Designing an antibody Fv against elongation factor 1-beta

Target, elongation factor 1-beta from a Thermoplasmatota archaeon: MSEVMMVYKVMPDGTESDLDHIKREIKKTVEKHGTFKGSSEEKVAFGLKAIVAKLVVPDEGGIVDKIEEELKGIEEVQSVSAEDVTLID

Starting antibody: VH: EVQLQQSGPELVKPGASVKISCKTSGYSDALQYDYWVKQSLGKSLEWIGGNDIKSGKITYKQFFKGKATLTVDKSSSTAYMELRSLTSEDSAVYYCARVEITPHTQDSFWGQGTSVTVSS VL: DIVMTQSQKFMSTSVGDRVSVTCKSSQNVDDVVAWYQQKPGQSPKALIYSASNRQSGVPDHFTGSGSGTDFTLTISNVQSADLAEYFCQQTDKLPSTFGGGTKLEIK

Structure prediction before any mutation:
Amino acid sequence: MSEVMMVYKVMPDGTESDLDHIKREIKKTVEKHGTFKGSSEEKVAFGLKAIVAKLVVPDEGGIVDKIEEELKGIEEVQSVSAEDVTLID
Amino acid sequence: EVQLQQSGPELVKPGASVKISCKTSGYSDALQYDYWVKQSLGKSLEWIGGNDIKSGKITYKQFFKGKATLTVDKSSSTAYMELRSLTSEDSAVYYCARVEITPHTQDSFWGQGTSVTVSS
Amino acid sequence: DIVMTQSQKFMSTSVGDRVSVTCKSSQNVDDVVAWYQQKPGQSPKALIYSASNRQSGVPDHFTGSGSGTDFTLTISNVQSADLAEYFCQQTDKLPSTFGGGTKLEIK
């Protein structure tokens, strides 16, 4: 079965957001679908940071959008974007 | 596109206060950070203070604490900066700026500037 | 506060040339630097964020580079409309700070 490696960028809703809590919720969300490969923080500006998350899931139709919508549902998340989607044999 | 419209020029006496407005128009669901800048004639840009719009947290440059007060009226989408105890050193053009942040972009927009002249 | 230094106050160039405006920070700011253009009598206009990303609608003859403490705005194929003052800004740490500016003259 083919798998997909995905990278998502998750924008918190402000400089006071609890990034560790958001990272934990990202991990929980991803693990419903596959393997969580890790997350990191990326500086943006004015004290704001983004969270970059990597994951591997089965290659199923609509999986990118499904996970994106679930990540958007996390408390204190402003927006989410899929940054990279790579098929793995 | 986000547009910022500032209030008009101010000619004031030393010791007075002035309140500059900055009205934002244009729809956006991006994360927003607002800040104010002073530019004295022929000089560089000085950051005065900024506002994380969602949390309402305000940060001032130390020199401007007690000089400037930043507020927001959400119902009119208008930010304000009040400058108190004016002296001739406060004569400058003052700008408001907004940064709109998405996962892919950080677009900045500036008001047209408000000239403040403090005359003796 | 982090000091941003633009060592060249004035630069003179000709249409079609390539010019580089430099900016140095007093401490590491990673890539969290923006560049602005200010034409005479106008407000600043954003060109670059995060050291190397162009703002939407900015011409591609403006490019940004650098990280850490050394940053460069490069203007390739300079045009007469590029007559302006250019400022760097670090947005890594609050309070944010600007460079002193570089005035570009075009002959």

The site combines target strand residues, including Lys9, Met11 and Gln78 to Ser81, with a loop spanning Asp13 to Glu16 and a stretch from Lys43 to Leu48 that carries Phe46. Antibody residues are marked heavy or light and numbered sequentially along each chain; unmarked residues belong to the target.

All structures and binding outcomes here are computed predictions, and none comes from an assay. Each mutant is built on and compared with the reference, meaning the best design so far.

1. Heavy Pro103, in CDR-H3, rests against Lys9, Met11, Ser79 and Ser81, and its backbone hydrogen-bonds to Lys9. Is the heavy Pro103→Ala mutant a stronger binder than the starting antibody, or a weaker one? A stronger one, by prediction, and it becomes the reference. Alanine touches Lys9, Ser79, Val80 and Ser81 and makes its backbone hydrogen bond to Ser79, while heavy His104 gains one to the Val80 backbone. Removing the proline ring probably lets the loop settle along this strand.

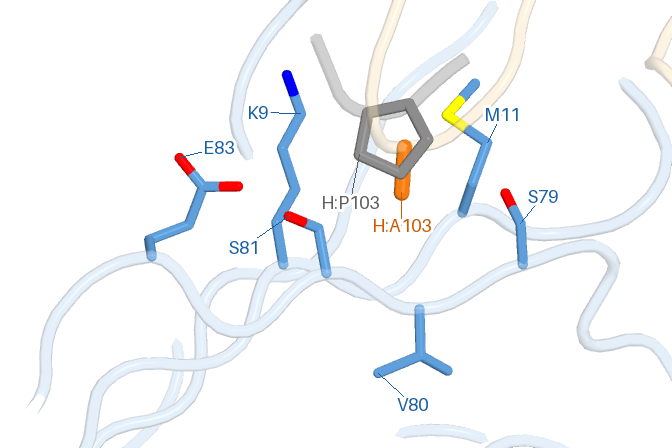
Heavy Pro103→Ala near Lys9, Met11 and Ser79 to Ser81, with the old side chain gray, the new one orange and target residues blue. Only one of the repeated predictions is pictured each time, with dashes for its possible hydrogen bonds; the description keeps to bonds found in a majority of the models.

2. Heavy Asp29, in CDR-H1, hydrogen-bonds to Gln78 through its backbone. Would heavy Asp29→Gly disrupt binding? No, predicted binding looks undisturbed, and the reference stays. Glycine makes the same bond, which suggests that the acidic side chain contributes little.

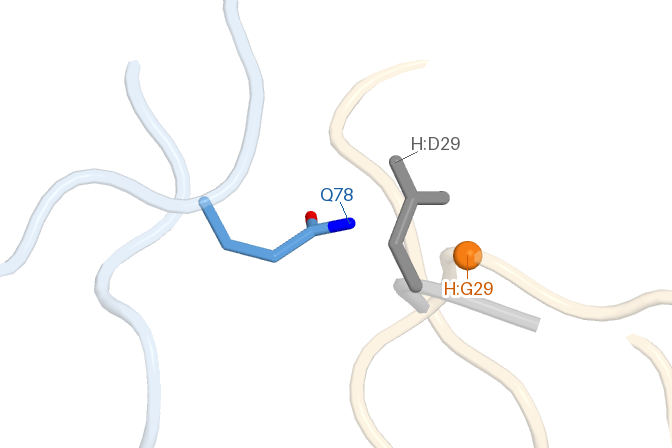
Heavy Asp29→Gly beside Gln78.

3. Heavy Gln106, in CDR-H3, only grazes Val44 and Ala45. If we make heavy Gln106→Glu, do we lose affinity? No, computed affinity is kept, and the reference is unchanged. Glutamate sits just as loosely, so its charge apparently finds little to attract or repel.

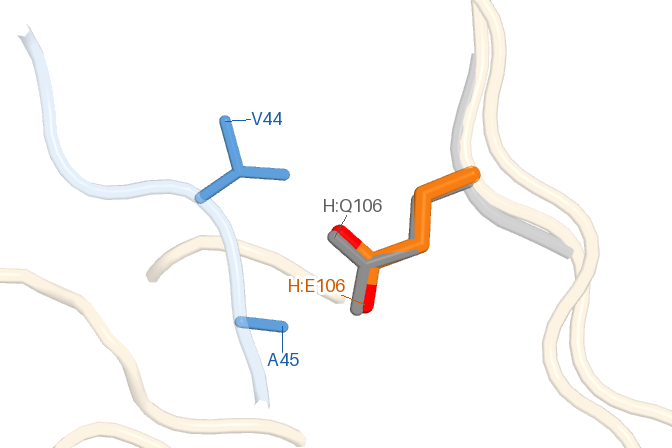
Heavy Gln106→Glu beside Val44 and Ala45.

4. Heavy Asp29→Thr puts a branched side chain on the residue whose backbone bonds to Gln78. Which better describes this mutant, a stronger binder or a weaker one? Neither; it is predicted to bind equivalently, and aspartate stays. The bond survives with aspartate, glycine and threonine alike, as one might expect of a main-chain contact.

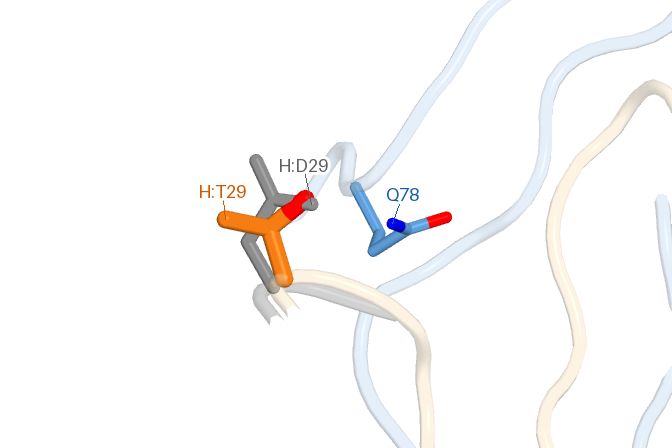
Heavy Asp29→Thr beside Gln78.

5. Heavy Tyr33, in CDR-H1, lies against Phe46, and light Val32, in CDR-L1, against Lys43. Would heavy Tyr33→Ala together with light Val32→Tyr disrupt binding? Yes, predicted binding is severely disrupted, and both are dropped. The mutant cannot be placed reliably on the target, so its contacts are unknown. Losing a ring beside Phe46, crowding Lys43, or both could be responsible.

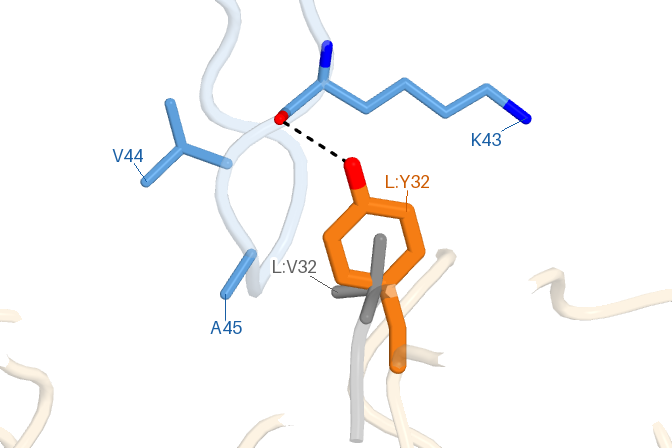
Light Val32→Tyr near Lys43, Val44 and Ala45.

6. Heavy Ala103 touches Lys9 and Ser79 to Ser81, with a backbone bond to Ser79. Does heavy Ala103→Leu cost affinity? No, modelled affinity holds, and alanine is retained. Leucine adds contact with Met11, and heavy His104 bonds to Glu83, but the hydrogen bonds to Ser79 and Val80 disappear. The gains and losses may roughly cancel.

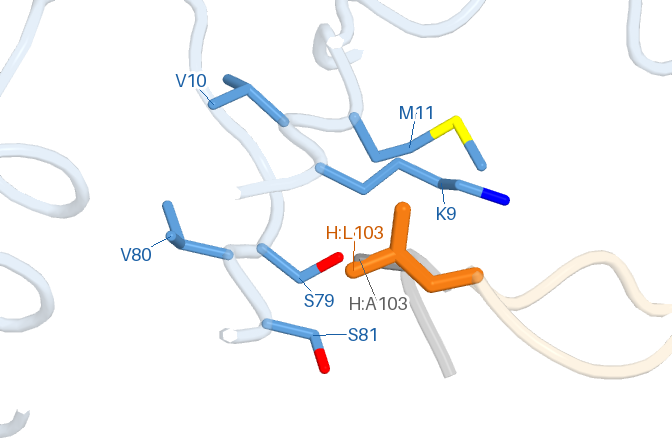
Heavy Ala103→Leu among Lys9 to Met11 and Ser79 to Ser81.

7. Light Asp30, in CDR-L1, lies against Lys43 and forms a salt bridge with it. Does light Asp30→Lys give a stronger binder or a weaker one? A weaker one, in the prediction, so it is set aside. The new lysine hardly reaches Lys43, and light Asp31 now sits near the similarly charged Glu42. Exchanging an attractive charge pair for a repulsive one is the likely cost.

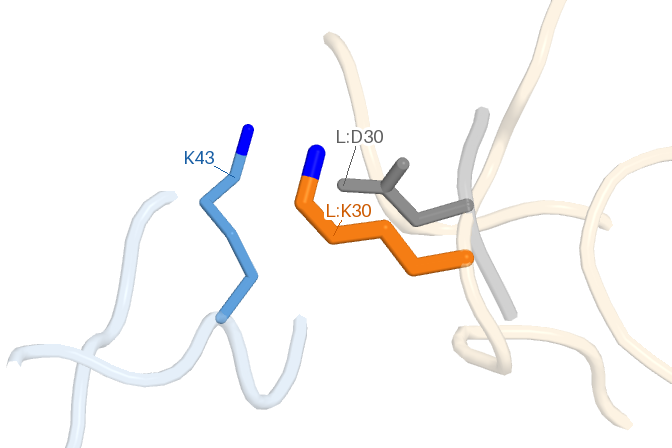
Light Asp30→Lys beside Lys43.

8. Heavy Asp52, in CDR-H2, touches Thr15 and hydrogen-bonds to both its side chain and its backbone. Would heavy Asp52→Ile disrupt binding? Yes, computed binding suffers, and the reference stands. Isoleucine still touches Thr15 but makes neither bond, suggesting that this loop needs a polar partner.

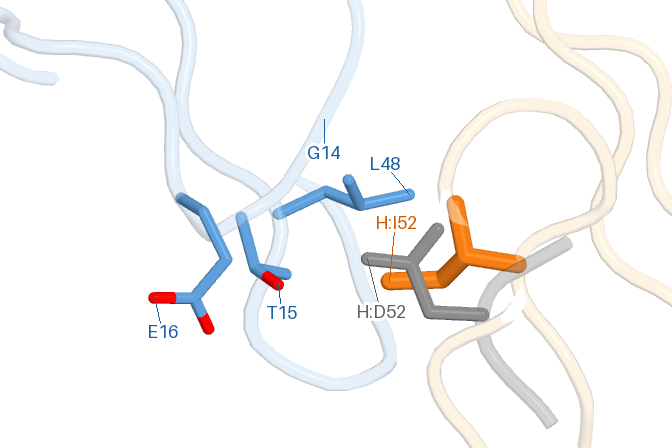
Heavy Asp52→Ile near Gly14, Thr15, Glu16 and Leu48.

9. Heavy Ala103 fits against Lys9 and Ser79 to Ser81, while light Ser50, in CDR-L2, just brushes Val44. If we make heavy Ala103→Gly and light Ser50→Ala, do we lose affinity? Yes, predicted affinity falls, and neither is kept. Glycine only skims the strands, the hydrogen bonds to Ser79 and Val80 are gone, and light Ala50 has no lasting contact. A missing methyl group and a floppier loop are plausible causes, though the two replacements are not tested separately.

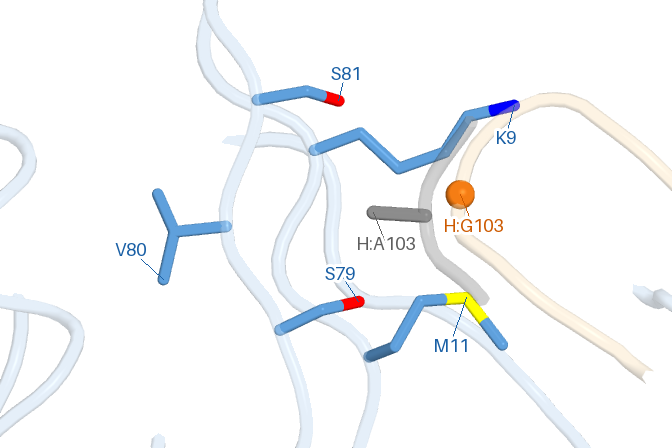
Heavy Ala103→Gly near Lys9, Met11 and Ser79 to Ser81.

10. Heavy Tyr33→Phe removes the hydroxyl from a ring that meets Phe46. Is this mutant a stronger binder than the reference, or a weaker one? It is predicted to be stronger and becomes the new reference. The ring still meets Phe46; elsewhere, light Val32 gains contact with Ala45 and heavy Ala103 loses contact with Lys9. These shifts do not clearly explain the gain, but a hydroxyl may be costly to bury in this nonpolar spot.

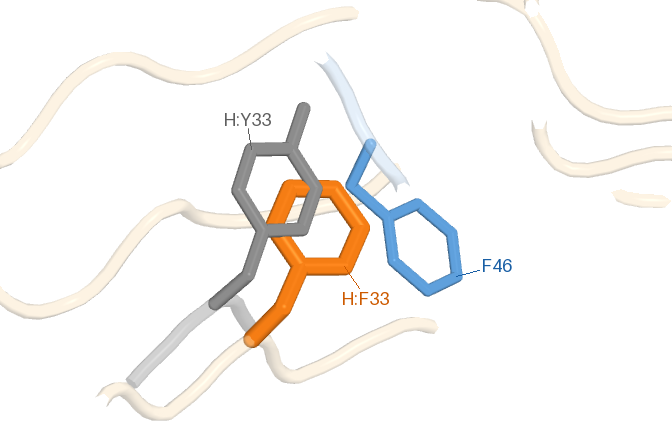
Heavy Tyr33→Phe beside Phe46.

11. Heavy Leu31, in CDR-H1, touches Met11, Asp13 and Leu48, whereas heavy Ser55, in CDR-H2, has no consistent partner. Would heavy Leu31→Ala with heavy Ser55→Asp disrupt binding? No, the pair enhances predicted binding, and both enter the reference. Heavy Ala31 makes no stable contact, but heavy Gln32 now reaches Leu48 and the backbone of heavy Ile101 bonds to Gln78. Heavy Asp55 lies against Glu16 despite their like charges, and heavy Lys54 gains contact with Gly14 while losing its salt bridge to Asp13. Trimming the leucine may let its neighbours settle closer, but neither replacement can be credited alone.

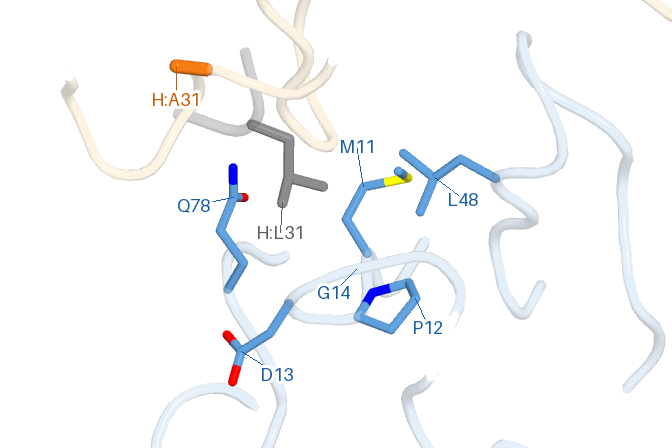
Heavy Leu31→Ala near Met11 to Gly14, Leu48 and Gln78.

12. Heavy Tyr35, in CDR-H1, also borders Phe46. If we make heavy Tyr35→Phe, do we lose affinity? No, affinity is expected to be about the same, and tyrosine stays. The new ring keeps its contact with Phe46, although light Leu94 loses its own. This hydroxyl seems to matter little either way.

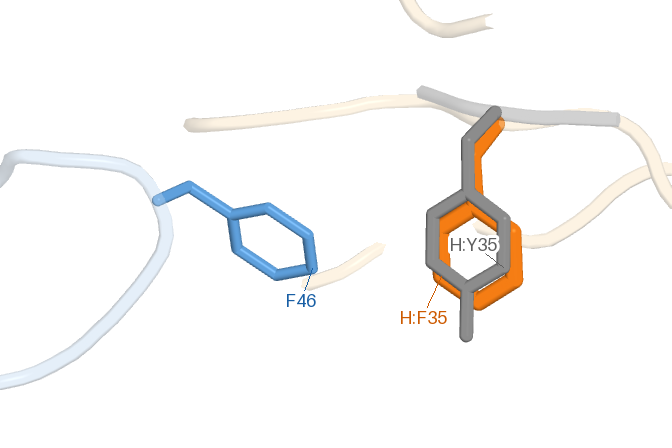
Heavy Tyr35→Phe beside Phe46.

13. Heavy Ala103 now touches Lys9, Met11 and Ser79 to Ser81, and still bonds to Ser79. Does heavy Ala103→Pro, restoring the starting residue, make a stronger binder or a weaker one? A far weaker one, as modelled, so alanine remains. The backbone bond returns to Lys9, heavy His104 loses its bond to Val80, and heavy Ile101 loses its bond to Gln78. Proline probably pulls the loop out of register with this strand, and new bonds to Thr15 and Glu83 do not appear to compensate.

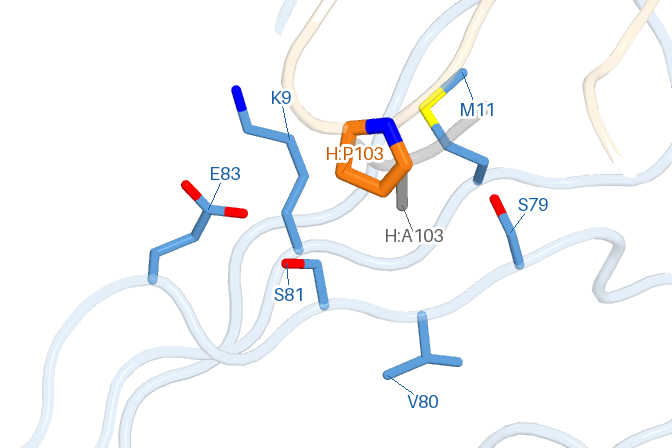
Heavy Ala103→Pro near Lys9, Met11, Ser79 to Ser81 and Glu83.

14. Heavy Val99, in CDR-H3, is another neighbour of Phe46. Would heavy Val99→Phe disrupt binding? Yes, predicted binding drops sharply, and valine is kept. Phenylalanine touches Ala45, Phe46 and Leu48, but heavy Ile101 loses Leu48, and CDR-H2 loses packing against Gly14 and Glu16. The larger ring may act as a wedge, making its own contacts at the expense of others.

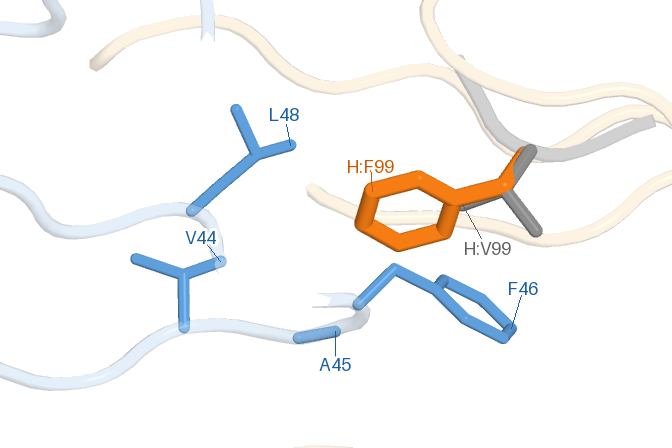
Heavy Val99→Phe near Val44, Ala45, Phe46 and Leu48.

15. Heavy Lys54 rests on Asp13 and Gly14, and heavy Asp55 on the similarly charged Glu16. If we make heavy Lys54→Tyr and heavy Asp55→Arg, do we lose affinity? Yes, computed affinity falls steeply, and the pair is rejected. Tyrosine touches Asp13, while arginine forms salt bridges with Asp13 and Glu76 and a hydrogen bond to Ser17. However, heavy Gln32 leaves Leu48 and heavy Ile101 loses its bond to Gln78. The attractive new pairings may come with a poorer overall fit, and either replacement could be the cause.

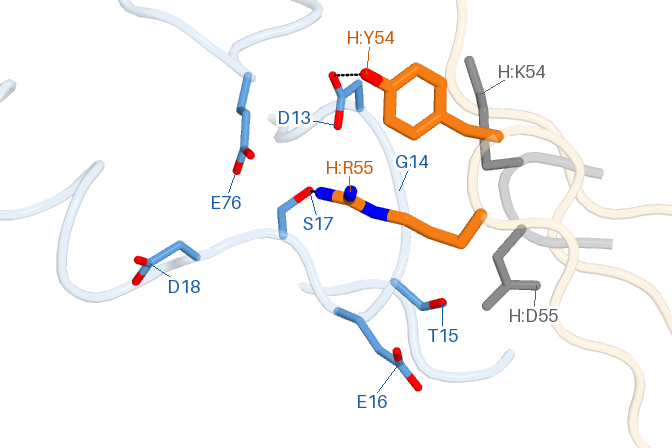
Heavy Lys54→Tyr and heavy Asp55→Arg near Asp13 to Asp18 and Glu76.

The best design is mutant 11, which carries heavy Leu31→Ala, Tyr33→Phe, Ser55→Asp and Pro103→Ala with an unchanged light chain. It is predicted to bind far better than the starting antibody, and its interface is modelled with confidence.

Final antibody: VH: EVQLQQSGPELVKPGASVKISCKTSGYSDAAQFDYWVKQSLGKSLEWIGGNDIKDGKITYKQFFKGKATLTVDKSSSTAYMELRSLTSEDSAVYYCARVEITAHTQDSFWGQGTSVTVSS VL: DIVMTQSQKFMSTSVGDRVSVTCKSSQNVDDVVAWYQQKPGQSPKALIYSASNRQSGVPDHFTGSGSGTDFTLTISNVQSADLAEYFCQQTDKLPSTFGGGTKLEIK

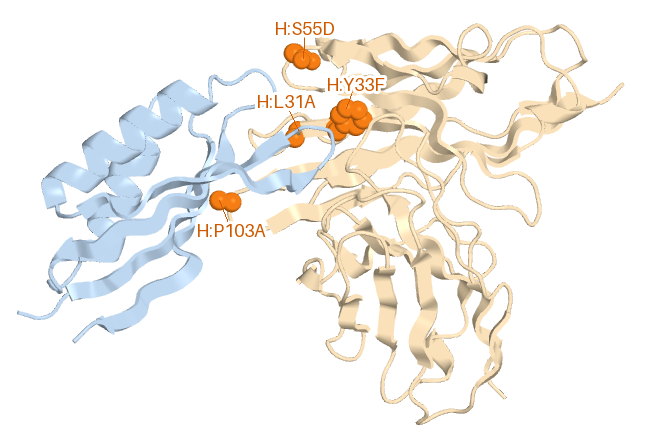
The whole final complex, with the target pale blue, the antibody pale orange and side chains that differ from the start as orange spheres.

The predictions favor a snug, largely nonpolar pocket around Phe46: phenylalanine at heavy 33, tyrosine or phenylalanine at heavy 35, and a compact valine at heavy 99. Light Leu94 and light Thr91 complete the pocket, the latter with a backbone hydrogen bond. Along Gln78 to Ser81, they favor a CDR-H3 that hydrogen-bonds to the strand through heavy Ile101, Ala103 and His104. Leucine is tolerated at heavy 103 in the setting tested.

At the polar edges, they favor aspartate at light 30 facing Lys43 and at heavy 52 facing Thr15. Heavy Ala31 and heavy Asp55 are favored as a pair, while heavy 29 and 106 accept the replacements tried without benefit.

They argue against proline at heavy 103, a bulky ring at heavy 99, a positive charge at light 30 and a nonpolar side chain at heavy 52. They also disfavor heavy Ala33 with light Tyr32, heavy Gly103 with light Ala50, and heavy Tyr54 with heavy Arg55, each judged only as a pair.